A valine on a helix, with acidic residues close by on either side, lies at the centre of this site on a CdiI immunity protein domain-containing protein from an unclassified Streptomyces. The binder is a nanobody, numbered sequentially along its chain rather than by an antibody scheme. All structures and binding effects here are inferred by computation, not observed.

Target sequence: MATELTGTTALDQCLNNLRDIYFKMMEPPGLRKYFYDEVPCPEAEIERDRVLLLAETLADVLETGLMTTRRIPDTESVGDWRDYCLFIRRHSPVVRDLLVEHPAWWPELRQLEEDECPALEPSSAPSPDDINA

Starting nanobody: QVQLVESGGGLVQAGGSLRLSCAASGFTISTYTVHWYRQAPGKEREWVAAISRIGGTTHYADSVKGRFTISRDNAKNTVYLQMNSLKPEDTAVYYCNVGTWDYNGGYIQYWGQGTQVTVSS

Backbone model:
Amino acid sequence: MATELTGTTALDQCLNNLRDIYFKMMEPPGLRKYFYDEVPCPEAEIERDRVLLLAETLADVLETGLMTTRRIPDTESVGDWRDYCLFIRRHSPVVRDLLVEHPAWWPELRQLEEDECPALEPSSAPSPDDINA
Amino acid sequence: QVQLVESGGGLVQAGGSLRLSCAASGFTISTYTVHWYRQAPGKEREWVAAISRIGGTTHYADSVKGRFTISRDNAKNTVYLQMNSLKPEDTAVYYCNVGTWDYNGGYIQYWGQGTQVTVSS
């Protein structure tokens, strides 16, 4: 009972932290594209630093959630978290660069395996070679 | 053909210095983050240092901070590891590494064959 509640509570905290990152992404001039649309990190120092700090924060939250998913039952919520991590890694050059630059900081996120039925394709559910929209 | 070739290893007394080189061919090394790793006999390969593709920022493992310096010479397509104040525990094969993401989102790595560094007491 307490162990299961603790694991569920920890994933809820990761989701809450993710919402805070979402709000930061919406602040003008808008940072969402650097995480969702394959836009490279900007070169200008101030904008670059904002994107890098947010990317590090996002990577921390994703990593914590991945570590949490190992400690709770393999539910649809666990699969959704893994799919979101894969989505961000695939669509964010700055996050990918951080994973390369700091190989020890986010090992779960870096090593997260894409299945042969890609969770990153148009569908969210894993299935044999059938890519869902 | 993508290649990384390390050189500059050798035998040195404790307190001495060596400079390792990692020469790249088949690609432009400055567009990638480059790492040095090392592996002592019977131990796991351990990360030593990195030079970032963006801005040339450098990072070091705690065990080598202040003694090792990573640098890049883009004209020679080469990354260096200057190793000062060497200790017997620095004895290892040193590997140059580039990690990157392929088109399908897979993480791929390129490794050199390594260069032996031996530090005697």
């Amino acid at each position: 009972m307490a162990t299961e509640l603790t694991g569920t509570t920890a994933l809820d905290q990761c989701l809450n932290n993710l919402r805070d990152i979402y709000f930061k992404m919406m602040e003008p001039p808008g940072l969402r594209k650097y995480f969702y649309d394959e836009v490279p990190c900007p070169e200008a120092e101030i904008e670059r630093d904002r994107v890098l700090l947010l990317a590090e924060t996002l990577a921390d939250v994703l990593e914590t959630g991945l570590m949490t998913t190992r400690r709770i039952p393999d539910t649809e919520s666990v699969g959704d978290w893994r799919d979101y991590c894969l989505f961000i890694r695939r669509h964010s050059p700055v996050v990918r660069d951080l994973l390369v630059e700091h190989p020890a900081w986010w090992p779960e996120l870096r090593q997260l395996e894409e299945d042969e039925c890609p969770a990153l394709e148009p569908s969210s559910a894993p299935s044999p070679d059938d890519i869902n929209a | 053909q993508v290649q990384l070739v390390e050189s500059g290893g050798g035998l040195v007394q404790a307190g001495g210095s060596l400079r390792l080189s990692c020469a790249a061919s088949g690609f432009t090394i400055s567009t990638y983050t480059v790492h040095w790793y090392r592996q002592a006999p019977g131990k796991e390969r351990e990360w030593v240092a990195a030079i970032s593709r963006i801005g040339g920022t450098t990072h070091y493992a705690d065990s080598v901070k202040g003694r090792f310096t990573i640098s890049r010479d883009n004209a020679k397509n080469t990354v260096y590891l200057q190793m000062n104040s060497l200790k017997p525990e620095d004895t290892a094969v040193y590997y140059c590494n580039v990690g990157t993401w392929d088109y399908n989102g897979g993480y791929i790595q390129y490794w050199g064959q390594g260069t032996q560094v031996t530090v005697s007491s």

That valine, target Val100, meets binder Thr33 and His35 in CDR1 and Trp101 in CDR3, while CDR2 faces target Asp97, Glu101 and His102. Each trial is compared with the reference, the best design so far, beginning with the starting nanobody.

## Trial 1: R53F+H59F

With R53F+H59F in CDR2, predicted binding is much weaker. In the reference, binder Arg53 forms a salt bridge with target Asp97, and binder His59 hydrogen-bonds to target Glu101 while resting against His102. Phenylalanine can supply neither polar interaction, which may explain the loss, although the variant has no reliable pose to inspect.

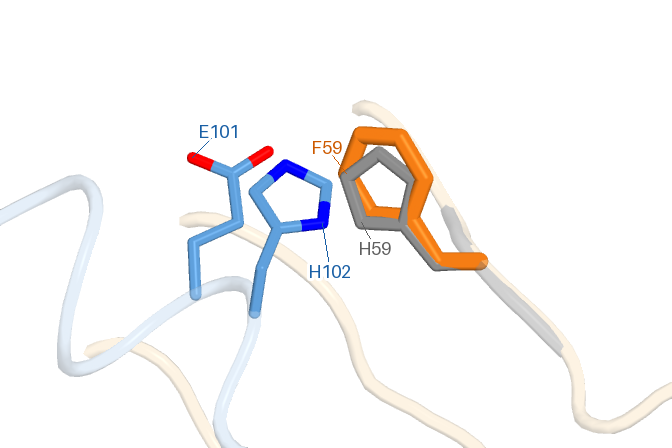
H59F is overlaid on the reference pose, with the old side chain gray, the new one orange, and target Glu101 and His102 blue. These views use one predicted model apiece and draw its polar contacts as dashes; the discussion ignores those that don't recur across predictions.

## Trial 2: T33I+H35F+N104F

T33I+H35F+N104F, spanning CDR1 and CDR3, makes predicted binding far weaker. Beforehand, binder Thr33 touches target Val100, binder His35 hydrogen-bonds to that valine's backbone, and binder Asn104 makes a backbone hydrogen bond with target Arg90. The variant cannot be placed with confidence. Losing the histidine's hydrogen bond is a plausible cause, but the replacements are not tested separately.

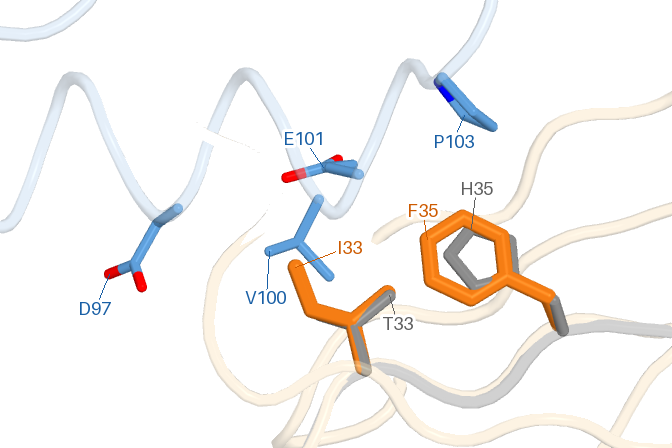
T33I+H35F is laid onto the reference pose beside target Asp97, Val100, Glu101 and Pro103.

## Trial 3: H35Y+S52Y+H59N

Predicted binding is much weaker for H35Y+S52Y+H59N. Binder His35 normally fits against target Val100, Glu101 and Pro103, while binder Ser52 and His59 hydrogen-bond to Glu101. The bulkier tyrosines may crowd this polar cluster, and asparagine may not reach as histidine does. Without a dependable pose, both ideas remain conjecture.

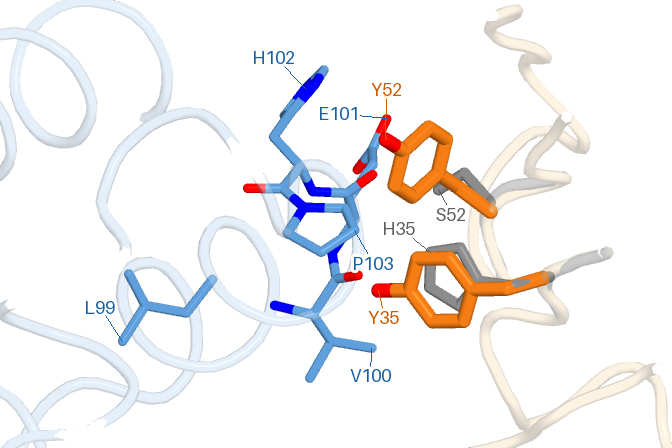
H35Y+S52Y is superimposed on the reference pose, along target Leu99 through Pro103.

## Trial 4: Y107F

Y107F in CDR3 leaves predicted binding about the same. Binder Tyr107 lies against target Arg110, and phenylalanine keeps that contact while also reaching Val100. As the pose shifts, binder Thr33 gains packing with target Glu101, and binder Arg53 with target Asp97, to no net benefit. The hydroxyl appears dispensable, and the starting nanobody remains the reference.

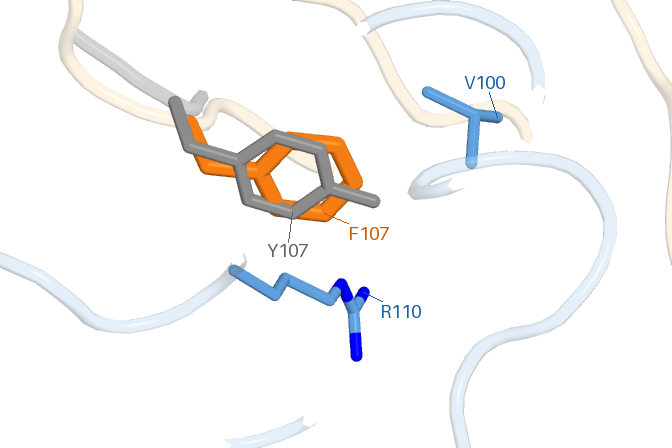
Y107F is shown with target Val100 and Arg110.

## Trial 5: G99A

G99A in CDR3 gives stronger predicted binding. Binder residue 99 only grazes target Val100, whether as glycine or alanine, so its contacts do not explain the gain. The pose does move, and alanine's more restricted backbone may help steady the loop. This variant becomes the reference.

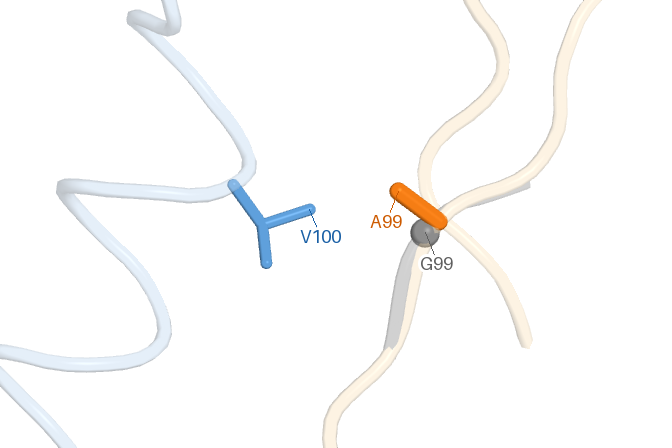
G99A appears next to target Val100.

## Trial 6: H59L+G105D+Y107E

The combination H59L+G105D+Y107E leaves predicted binding far weaker. In the reference, binder His59 contacts target His102, binder Gly105 skims target Arg89 and Arg90, and binder Tyr107 leans on target Arg110. Acidic side chains might seem suited to these arginines, yet no credible pose emerges. Any charge attraction may be outweighed by the loss of the rings or of glycine's backbone freedom.

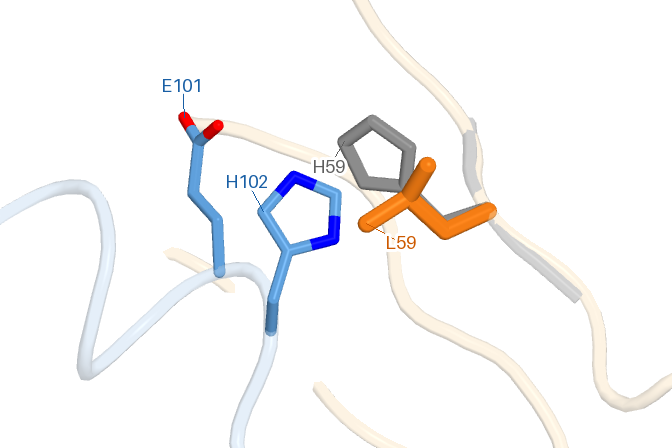
H59L is overlaid on the reference pose near target Glu101 and His102.

## Trial 7: R53K+G105P

For R53K+G105P, predicted binding is much weaker. Lysine keeps the charge of binder Arg53 but lacks the flat guanidinium group that pairs with target Asp97. Proline at binder position 105 constrains CDR3 where it passes target Arg89 and Arg90. Either could be responsible, and the variant's placement is too uncertain to tell.

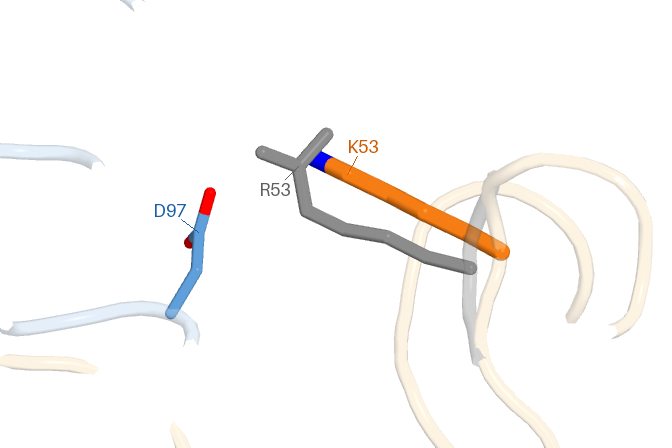
R53K is laid onto the reference pose opposite target Asp97.

## Trial 8: T33I+I54T+W101F

Predicted binding becomes stronger with T33I+I54T+W101F. Binder Ile33 keeps the threonine's contacts with target Val100 and Glu101 and extends to Asp97. Binder Phe101 gives up the tryptophan's hydrogen bond to the target Arg96 backbone, but still nestles among Arg89, Arg96, Leu99 and Val100, and now meets Arg110. Such a surface of aliphatic side chains and arginines generally suits an aromatic ring.

Binder residue 54 has no lasting target contact in either form, while the shifted pose gives binder Gly105 a backbone hydrogen bond with target Arg89. Broader packing may underlie the gain, though no single replacement can be credited. All three enter the reference.

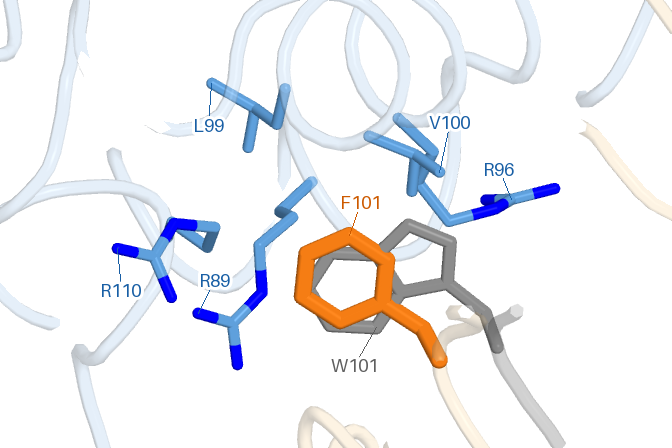
W101F sits among target Arg89, Arg96, Leu99, Val100 and Arg110.

## Trial 9: I33V+S52M

I33V+S52M results in weaker predicted binding. The shorter binder Val33 holds on to target Val100 and Glu101 but loses Asp97. Binder Met52 presses on target Glu101, which the serine now hardly reaches. The pose also shifts, costing binder His59 its packing with target Glu101 and binder Phe101 its contact with target Arg110. These losses seem to outweigh whatever methionine adds.

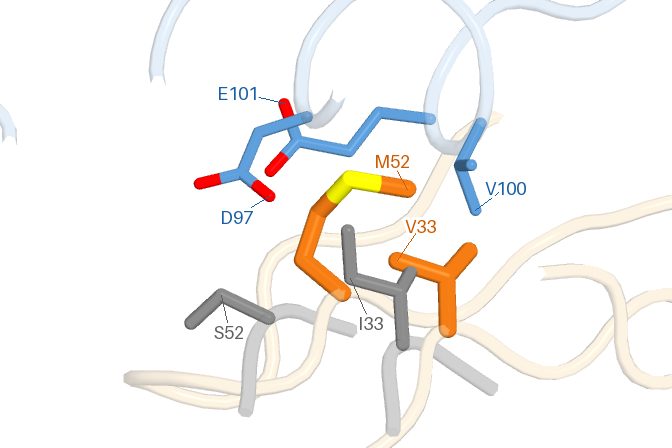
I33V+S52M is shown against target Asp97, Val100 and Glu101.

## Trial 10: R53L+Y107H

With R53L+Y107H, predicted binding is far weaker. Leucine cannot reproduce the salt bridge from binder Arg53 to target Asp97, and histidine offers target Arg110 a smaller ring than binder Tyr107 does. No trustworthy pose results, as with the earlier replacements of Arg53. That pattern implicates the arginine, although each case includes another change.

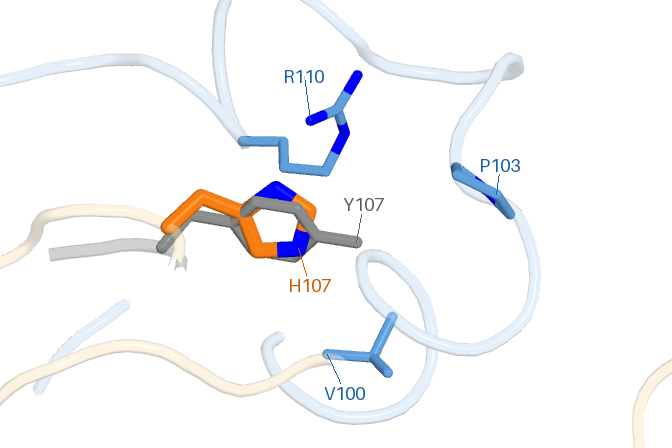
Y107H is superimposed on the reference pose with target Val100, Pro103 and Arg110.

## Trial 11: G56D+T57R

G56D+T57R in CDR2 makes predicted binding stronger. Previously, binder Gly56 has no consistent target contact and binder Thr57 merely brushes target Arg48. In the adjusted pose, binder Asp56 forms a salt bridge with Arg48, while binder Arg57 lies along target Leu52 and forms a salt bridge with Glu101. Matching charges on a little-used stretch of the loop probably account for the gain, and the pair is carried forward together.

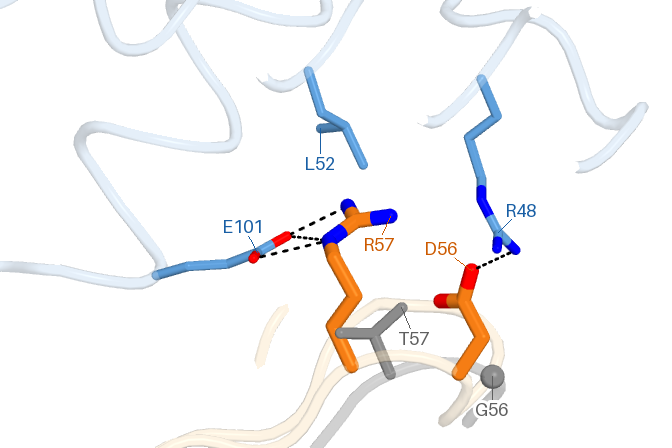
G56D+T57R faces target Arg48, Leu52 and Glu101.

## Trial 12: R57K+F101S+Y107L

Predicted binding is much weaker after R57K+F101S+Y107L. Serine removes the ring that binder Phe101 sets against target Leu99, Val100 and the surrounding arginines, and leucine removes the one facing target Arg110. Lysine may also fit target Leu52 and Glu101 less well than binder Arg57. Lost aromatic packing is a reasonable explanation, but there is no reliable pose to support it.

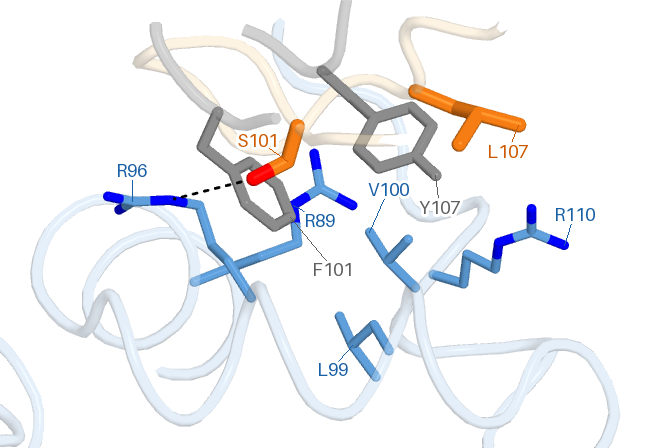
F101S+Y107L is drawn with target Arg89, Arg96, Leu99, Val100 and Arg110.

## Trial 13: I33V+S52N+Y107N

I33V+S52N+Y107N yields far weaker predicted binding. The pose shifts, binder Val33 again falls short of target Asp97, and binder Asn52 gains packing with target Glu101. Binder Asn107 scarcely meets target Arg110, where the tyrosine made firm contact. The drop is larger than in trial 9, which suggests a cost for losing that ring, though the reference and the replacement at 52 also differ.

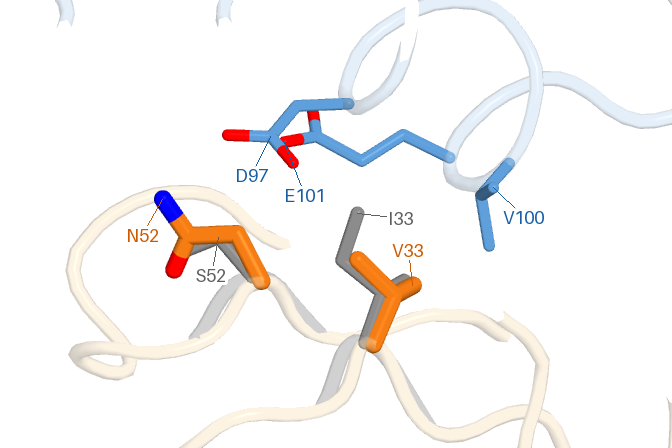
I33V+S52N is shown by target Asp97, Val100 and Glu101, with the old binder laid onto the new pose.

## Trial 14: S52F+H59Y

With S52F+H59Y, predicted binding is essentially unchanged. Binder Tyr59 does what histidine did, hydrogen-bonding to target Glu101 and packing against it and His102. Binder Phe52 covers target Asp97 and Glu101, well beyond the serine's glancing contact, but the pose moves and binder framework Trp47 loses target Pro103. Gains and losses may cancel, and the reference stays.

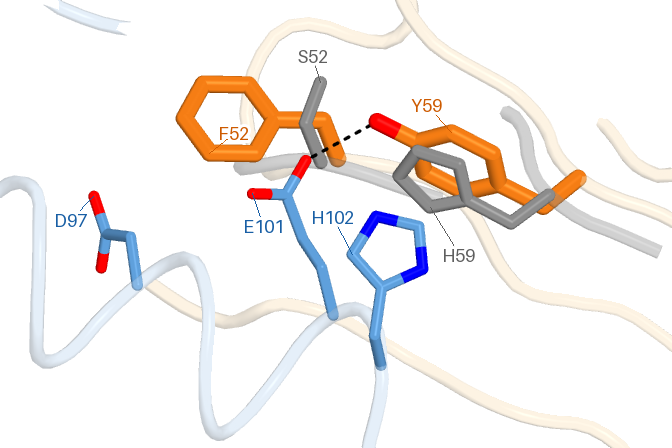
S52F+H59Y appears beside target Asp97, Glu101 and His102.

## Trial 15: I33L+F101R

I33L+F101R makes predicted binding much weaker. Leucine alters the branching with which binder Ile33 fits target Asp97, Val100 and Glu101. Arginine in place of binder Phe101 would bring a positive charge among target Arg89, Arg96 and Arg110. Repulsion is a likely contributor, but the variant has no well-defined pose and the two effects cannot be separated.

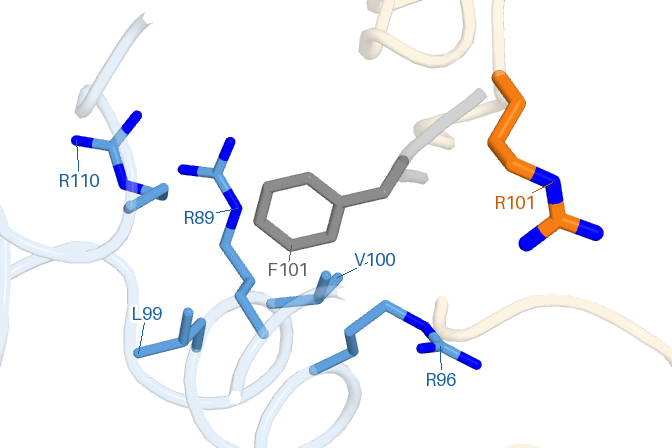
F101R is overlaid on the reference pose amid target Arg89, Arg96, Leu99, Val100 and Arg110.

## The resulting design

The best design overall comes from trial 11 and carries T33I+I54T+G56D+T57R+G99A+W101F. Its predicted binding is much stronger than that of the starting nanobody, and its interface is modelled with moderate confidence.

Final sequence: QVQLVESGGGLVQAGGSLRLSCAASGFTISTYIVHWYRQAPGKEREWVAAISRTGDRTHYADSVKGRFTISRDNAKNTVYLQMNSLKPEDTAVYYCNVATFDYNGGYIQYWGQGTQVTVSS

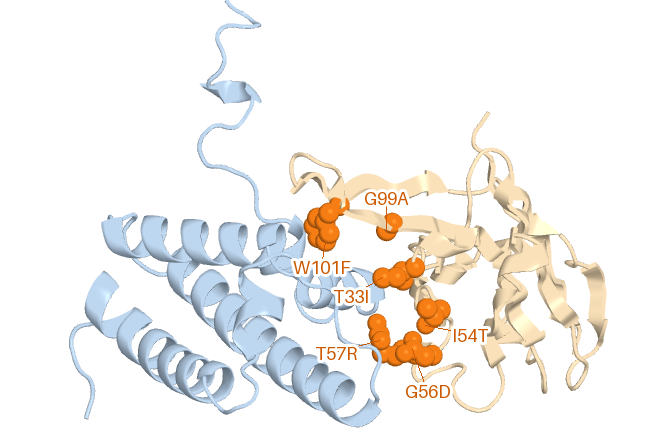
The whole final complex shows the target in pale blue and the binder in pale orange, with side chains that differ from the start as orange spheres.

## What this target wants

The predictions favor nonpolar packing around target Val100, with isoleucine at binder position 33 and an aromatic ring at 101, phenylalanine in the best design. They also favor tyrosine or phenylalanine at binder 107, against target Arg110. Alanine at binder 99 is the only gain traced to a single replacement.

Around this core, they favor complementary charges in CDR2: binder Arg53 for target Asp97, binder Asp56 for target Arg48, and binder Arg57 for target Glu101. The best design keeps its His35 hydrogen-bonded to the target backbone and its Trp47 against target Pro103. Binder position 59 suits a ring that can hydrogen-bond, either histidine or tyrosine, while extra bulk at 52 shows no benefit.

The binder changes to avoid are replacing His35 or Arg53, shortening Ile33, putting a small or positive residue at 101, and giving up the six-membered ring at 107. Each of these cautions rests on combined replacements, so the predicted cost of any one alone remains uncertain.